Side-chain swaps in a nanobody against a DUF4242 protein

The target was a DUF4242 domain-containing protein from Actinomycetes. Its site was formed by helices and neighbouring loops, where hydrophobic side chains lay beside acidic ones.

The target sequence was: MPRFMDFHDHLQLPPEAIADIGAGARDGATDAYGVRQVELYHNPEGKVWCVLEAPDEDAVRKHHAALDVPCGHVHRVESLM

The starting nanobody was: QVQLQESGGGLVQAGGSLRLSCAASGRTFSNYAVGWFRQAPGKEREFVATVNRSGSTTVYADFVKGRFTLSRDNAKNMVYLQMNSLKPEDTAVYYCGAARLMLRYEDPERYAYWGQGTQVTVSS

Predicted structure:
């Protein structure tokens, strides 16, 4: 499954919604577009980094649209480890 | 909190149509994703359709695709489920539920608020 990474400068969601996204990621949930949250990082400034497995970039964009979260540049990535 | 009320149920012949409504009071409905579920006697509550907060994305259970259309009007705090080509198998109590995000939306436990339900009966 291809892996993608994206960045959110300001995730405008309440804390309980962010916690809910994290819970789904820990459970390994896959959405209707075949997208699975692999890693989800945040910092005290409210910035968020997502690592996702998905069939393609369009699926990643649909995943974000379904959550009403803006989607910027989406980068296909591969691990060097 | 959010109070939800379904309406528009009733008795209809197979092949007919109904439009269900889910009205919200007490809070702005636009802050919530909305899902429709149904429960026939002796069966588990099953997912029908869901729409995200903005109304931009809808997802349907396979058994209703092409027959049901889900939409929302955030200015009126309303969500509508247009049900066409109804079958006797669609007979159930239909519930609308509200959740903060359209996430794990097939699981009823994700929805914090529920209406009382509206009966849909489809005769052959």
């Amino acid at each position: 499954m291809p892996r993608f990474m994206d960045f959110h400068d300001h995730l405008q969601l309440p804390p309980e919604a962010i916690a809910d996204i994290g819970a789904g990621a820990r459970d390994g949930a896959t959405d209707a577009y075949g997208v699975r949250q692999v890693e989800l990082y945040h910092n005290p400034e409210g910035k968020v980094w997502c690592v996702l497995e998905a069939p393609d970039e369009d699926a990643v964009r649909k995943h974000h649209a379904a959550l009403d979260v803006p989607c910027g540049h989406v980068h296909r990535v591969e691990s060097l480890m | 909190q959010v109070q939800l009320q379904e309406s528009g149920g009733g008795l209809v012949q197979a092949g007919g149509s109904l439009r269900l409504s889910c009205a919200a009071s007490g809070r702005t409905f636009s802050n919530y994703a909305v899902g429709w579920f149904r429960q026939a006697p002796g069966k588990e509550r099953e997912f029908v359709a869901t729409v995200n907060r903005s109304g931009s994305t809808t997802v349907y259970a396979d058994f209703v695709k092409g027959r049901f259309t889900l939409s929302r009007d955030n200015a009126k705090n309303m969500v509508y489920l247009q049900m066409n080509s109804l079958k006797p198998e669609d007979t159930a109590v239909y519930y609308c539920g509200a959740a903060r995000l359209m996430l794990r939306y097939e699981d009823p436990e994700r929805y914090a608020y529920w209406g009382q339900g509206t009966q849909v009966t489809v005769s052959s």

All structures and outcomes here were predicted by a model, and none was tested by experiment.

At the start, the binder's CDR2 loop met target A65, A66, L67 and D68, while its CDR3 loop covered target A17, D20, I21 and L67. Each candidate was made from the parent sequence, meaning the best design so far, and compared with it. Swaps always named binder residues.

1. The first candidate carried M102F and L103I in CDR3 and was expected to reduce affinity. M102 had only grazed target A66 and L67, while L103 had rested against target D20, I21 and L67. Both swaps kept hydrophobic character but altered shape. The model could no longer place the binder reliably, so there were no new contacts to explain the loss.

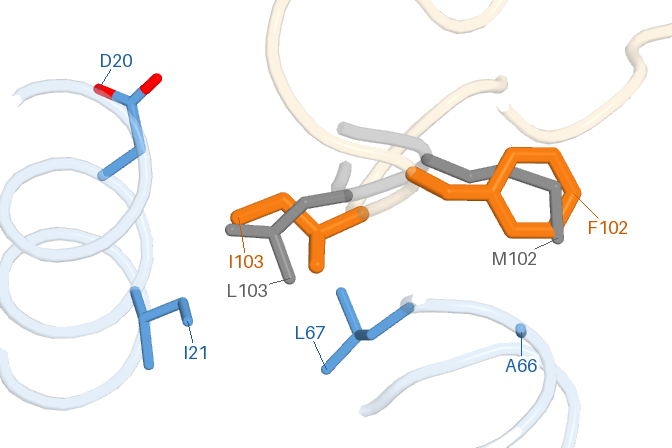
L103I and M102F are shown near target D20, I21, A66 and L67, with old side chains gray, new ones orange and target residues blue. These views use one predicted model apiece and draw its polar contacts as dashes; the text counts only contacts that most of the models share.

2. Combining M102F and L103I with E106D, also in CDR3, gave a predicted loss. E106 had made no lasting contact with the target. Shortening it while keeping its charge did not rescue the other two swaps, and the binding position stayed uncertain.

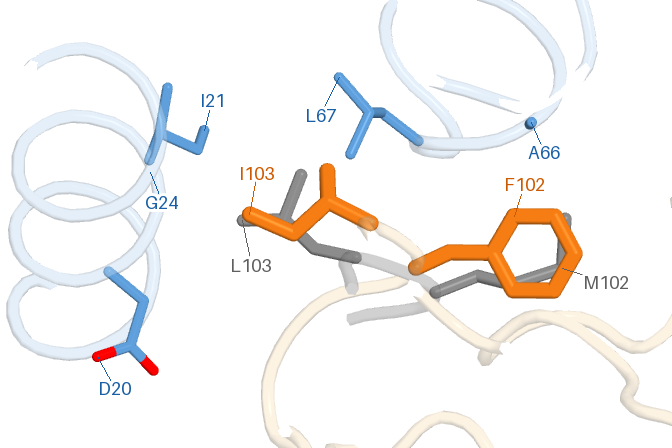
L103I and M102F are shown with target D20, I21, G24, A66 and L67.

3. With R53Y in CDR2 and R104K and Y105I in CDR3, the nanobody was far less likely to bind, by the model. R53 had formed a salt bridge with target D68, and R104 with target D20, whereas Y105 had just brushed target A32. No dependable complex emerged. Tyrosine lacked arginine's charge, a plausible cost, though no swap was isolated.

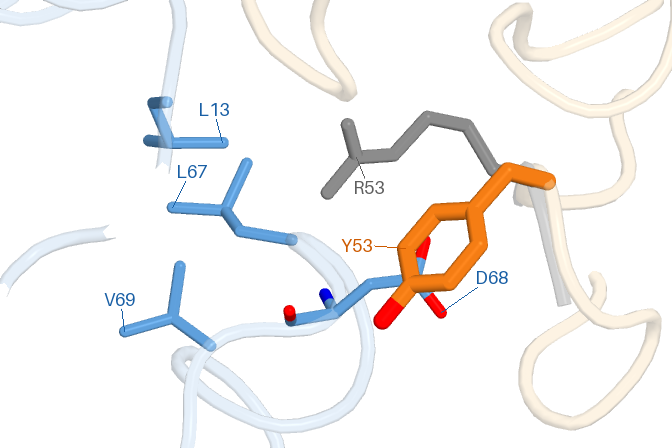
R53Y is laid onto the parent's pose beside target L67, D68 and V69.

4. T57A in CDR2 and P108A in CDR3 left predicted affinity about unchanged. Alanine lay against target A66 as threonine had, suggesting that a small side chain sufficed. Position 108 made no steady contact in either form, and binder L103 lost its packing against target L67. The parent sequence was retained.

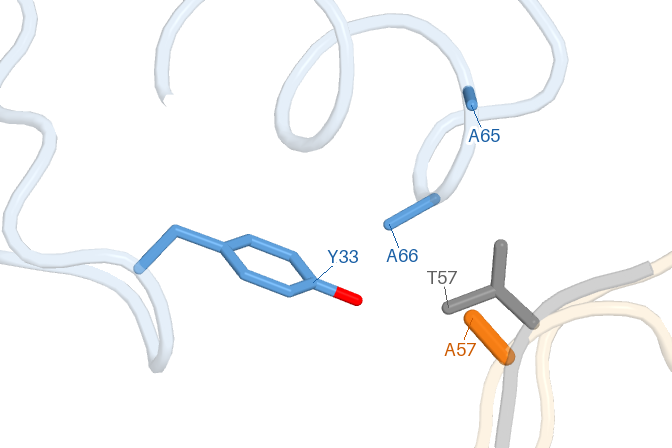
T57A is shown with target Y33, A65 and A66.

5. The CDR3 pair L101T and M102F brought a predicted loss. L101 had made hydrophobic contact with target A17 and I21, and the candidate had no trustworthy placement. A shorter, more polar threonine may have covered that patch poorly in the starting pose, but the phenylalanine could equally have been responsible.

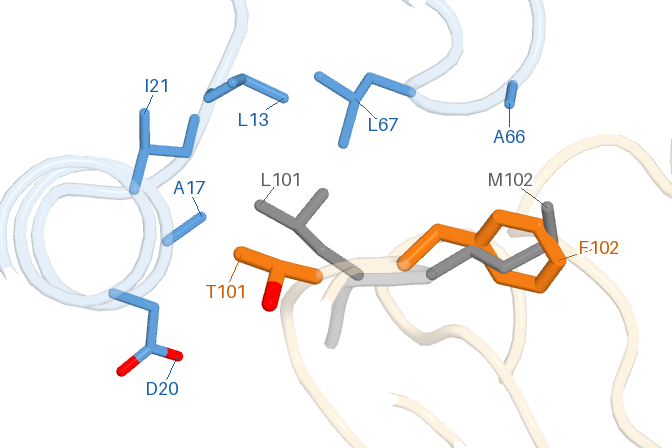
L101T and M102F are shown with target A17, D20, I21, A66 and L67.

6. N52Q and V59G, both in CDR2, were expected to reduce affinity sharply. N52 had hydrogen-bonded to target D68 and the backbone of target A65 and A66, while V59 had no stable partner. The model found no convincing pose. Glutamine's extra length may have misaligned those bonds, or glycine may have loosened the loop.

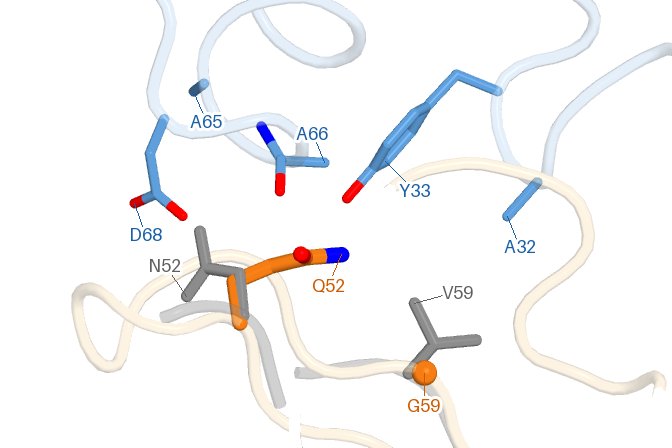
N52Q and V59G are laid onto the parent's pose near target Y33, A65, A66 and D68.

7. Pairing M102F with E106D made binding less likely, by the model. M102 had only skimmed target A66 and L67, E106 had no regular partner, and the new complex was uncertain. The contacts did not explain this result.

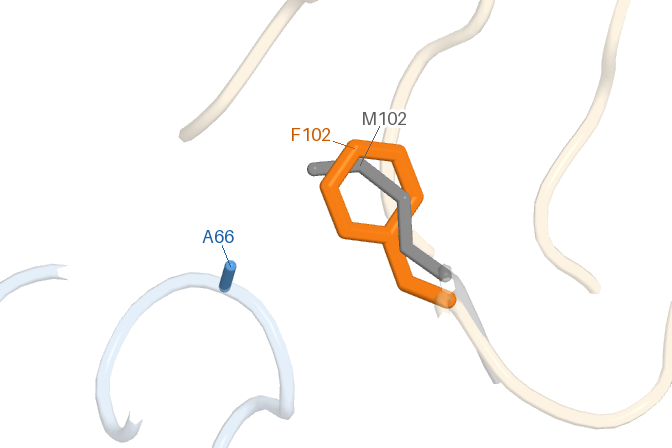
M102F is shown beside target A66.

8. M102F, L103I and R104L together produced a large predicted gain and became the parent sequence. The binder shifted on the target. F102 now lay against target P14, E16 and A17, I103 nestled against target I21, D31 and L67, and the backbones of both hydrogen-bonded to target D20. Position 104 traded its salt bridge for packing against target A66 and a backbone-to-backbone bond with target A32. Elsewhere, binder S56, V59 and Y105 gained target D68, Y33 and A29, respectively, while binder N52 lost part of its network. Only R104L separated this candidate from the first, so it was decisive in that background, perhaps by freeing target D20 to accept bonds from the loop's backbone.

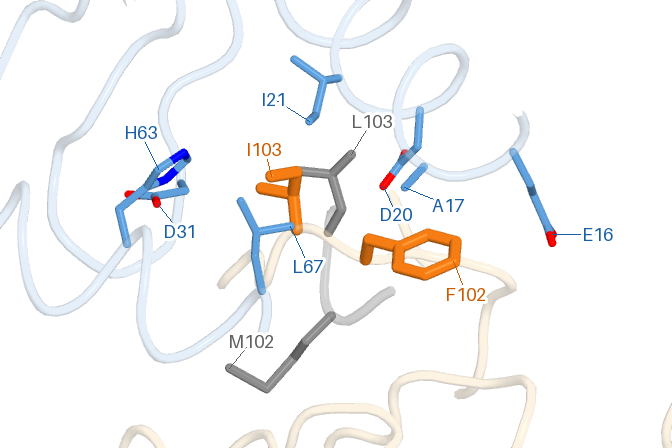
L103I and M102F are shown with target E16, A17, D20, I21, D31 and L67.

9. T57A with E106D was expected to enhance affinity, and both swaps were carried forward. Position 57 gave up a hydrogen bond to the backbone of target A65 but stayed against target A66. Position 106 touched target A32 before and after. Shorter side chains may have suited the shifted pose, but the contacts gave no clear reason for the gain.

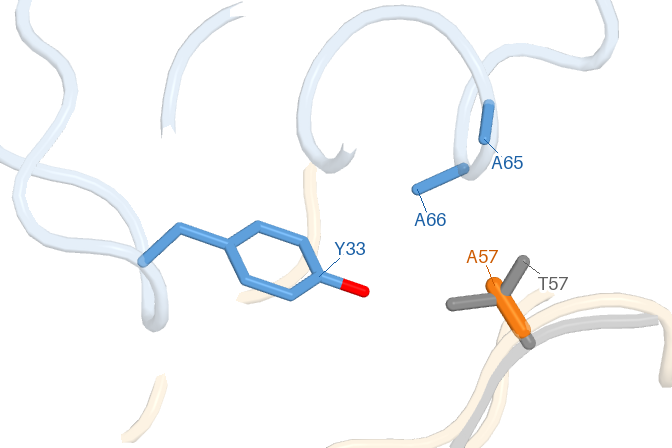
T57A is shown near target Y33, A65 and A66.

10. The CDR3 swaps I103L and Y105N led to a large predicted loss. Leucine kept most of isoleucine's contacts, including the backbone bond to target D20. Y105 had spread across target A29, T30 and D31, whereas asparagine scarcely reached target T30 and A32, and binder D106 lost its contact with target A32. Losing the ring's broad surface seemed the likelier cause, although the swaps were not separated.

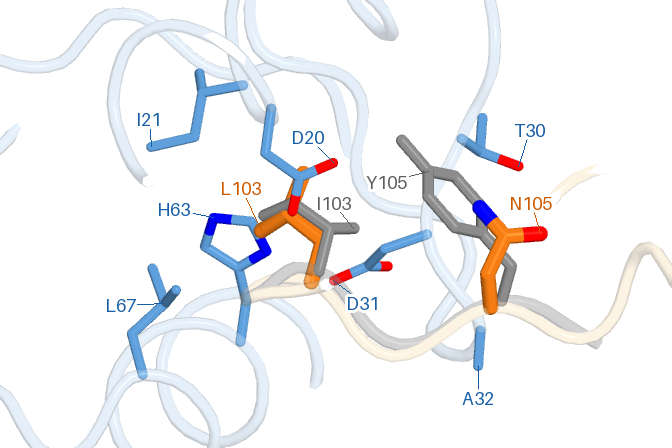
I103L and Y105N are shown with target D20, I21, T30, D31, A32 and L67.

11. A candidate with A57Y and V59Y in CDR2 and F102L in CDR3 was much less likely to bind, by the model. A57 had sat against target A66, V59 against target A32 and Y33, and F102 along target P14, E16, A17 and D20. No reliable arrangement was found. The tyrosines may have crowded CDR2, and leucine may have covered less of the target helix.

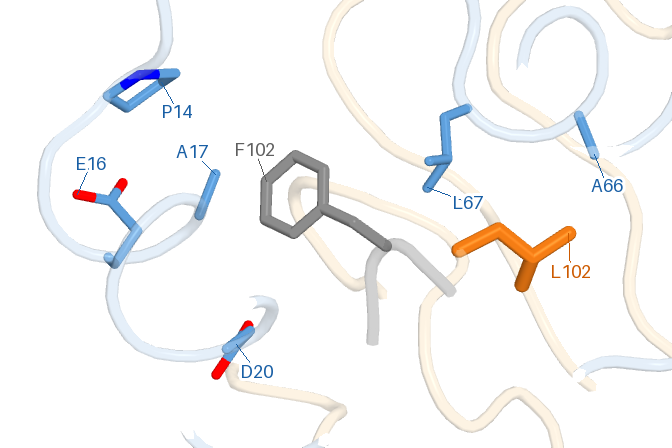
F102L is shown with target P14, E16, A17 and D20.

12. L104W and Y105F in CDR3 were expected to reduce affinity greatly. The pose moved, and position 104 left target A32 and A66 for target D20, I21, G24 and A29. Position 105 exchanged target A29, T30 and D31 for A32. Binder R53 switched its salt bridge from target E16 to D68, and binder V59 lost target A32 and Y33. Tryptophan was perhaps too bulky for leucine's place.

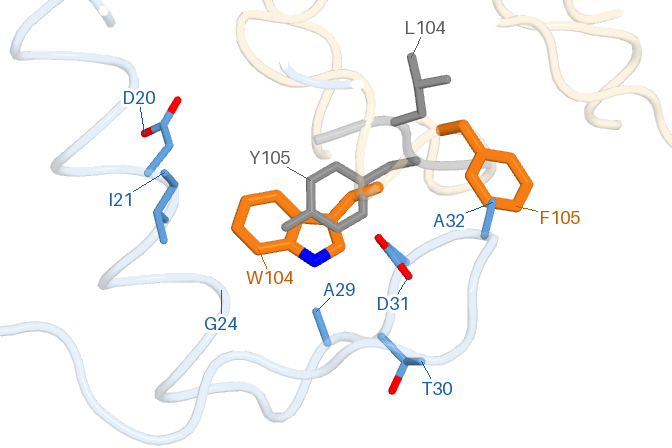
L104W and Y105F are shown near target D20, I21, G24, A29 and A32, with the old binder laid onto the new pose.

13. For S54T in CDR2 and I103H in CDR3, the predicted loss was large. Threonine preserved serine's hydrogen bond to target D68. Histidine still touched target I21 and L67 and gained a hydrogen bond to target H63, but the backbone bond to target D20 vanished, as did binder R53's salt bridge with target E16. The new polar contact apparently did not repay those losses.

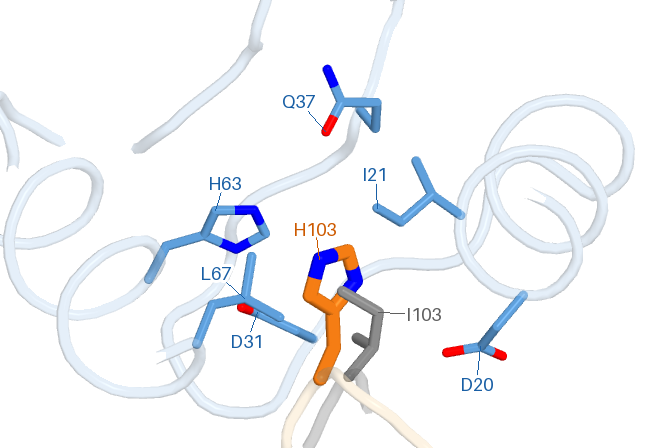
I103H is shown with target D20, I21, H63 and L67.

14. N52G and R53F in CDR2 made binding far less likely, by the model. N52 had bonded to the backbone of target A66, and R53 had paired with target E16. The candidate could not be placed with confidence. Neither replacement offered a polar side chain, which plausibly mattered beside these partners.

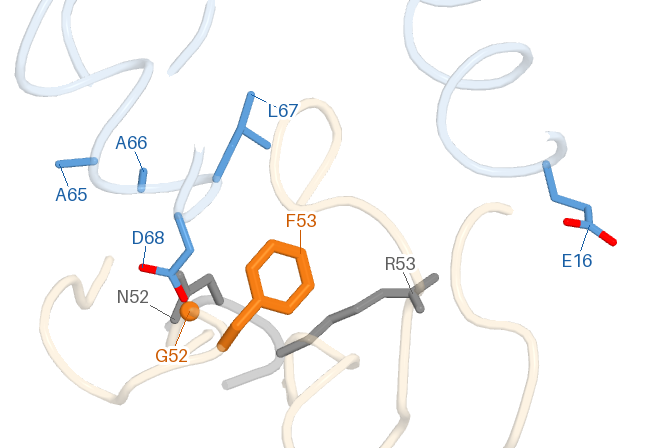
N52G and R53F are shown with target E16, A66 and D68.

15. Introducing I103W and Y105L into CDR3 caused a steep predicted loss. I103 had fitted against target D20, I21 and L67, and Y105 had covered the target loop from A29 to D31. The model settled on no clear pose. Tryptophan may have overfilled the first space, while leucine lacked a flat ring for the second.

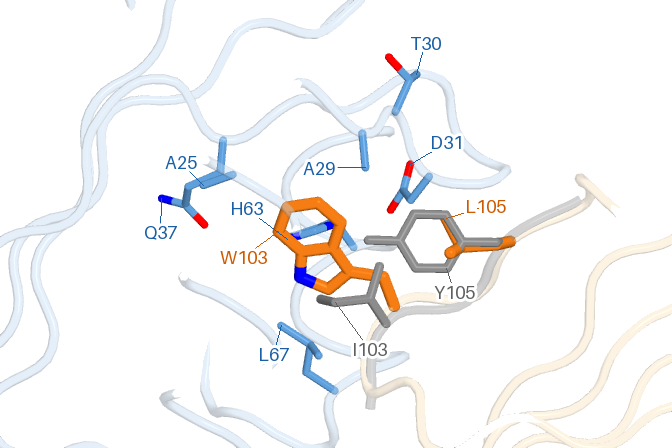
I103W and Y105L are shown with target A29, T30, D31, H63 and L67.

16. V59S in CDR2 and L101T in CDR3 were expected to enhance affinity and were kept. Valine had leaned on target A32 and Y33; serine stayed against Y33 and hydrogen-bonded to the backbone of A32. T101 packed against target D20, which leucine had hardly reached in this pose. Target Y33 also gained a bond from the backbone of binder T58 and packing from binder L104. Smaller polar residues may have allowed a closer fit, though neither swap could be credited alone.

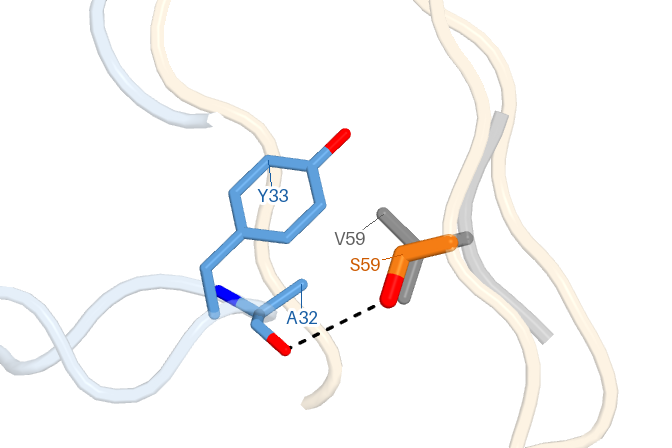
V59S is shown with target A32 and Y33.

The best design was candidate 16, which carried T57A, V59S, L101T, M102F, L103I, R104L and E106D. It showed a large predicted gain over the start and a confidently modelled interface.

Its sequence was: QVQLQESGGGLVQAGGSLRLSCAASGRTFSNYAVGWFRQAPGKEREFVATVNRSGSATSYADFVKGRFTLSRDNAKNMVYLQMNSLKPEDTAVYYCGAARTFILYDDPERYAYWGQGTQVTVSS

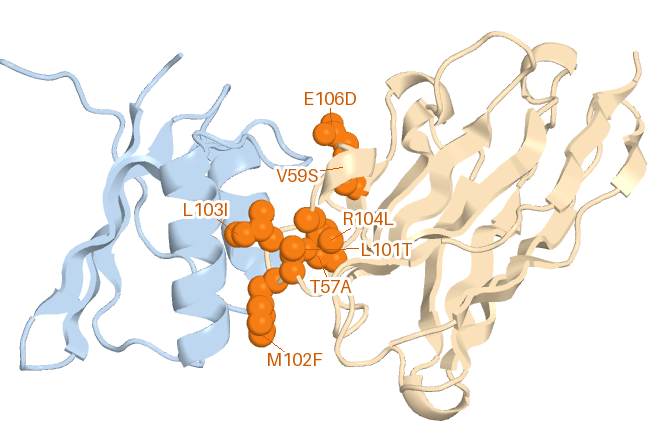
The whole final complex is shown with the target pale blue, the binder pale orange and side chains that differ from the start as orange spheres.

Against this target, the predictions favored a hydrophobic stretch of CDR3 whose backbone bonded to target D20 and A32. That meant an aromatic F102 along target P14, E16 and A17, a branched I103 against target I21 and L67, and, alongside them, leucine rather than arginine at 104, against target Y33 and A66. The ring of binder Y105 covered target A29 to D31.

Around that core, the favored design met the target's acids with polar or positive partners: binder R53 with target E16, binder S54 and S56 with target D68, and binder R110 with target D27. Binder N52 held the backbone of target A66, and small side chains served at binder positions 57, 59 and 101. The predictions disfavored candidates that put bulky rings at 57, 59, 103 or 104, removed the ring at 102 or 105, or stripped the polar groups from 52 and 53. Since swaps came in groups, these preferences applied to combinations, and several swaps in the best design had first appeared in candidates with predicted losses.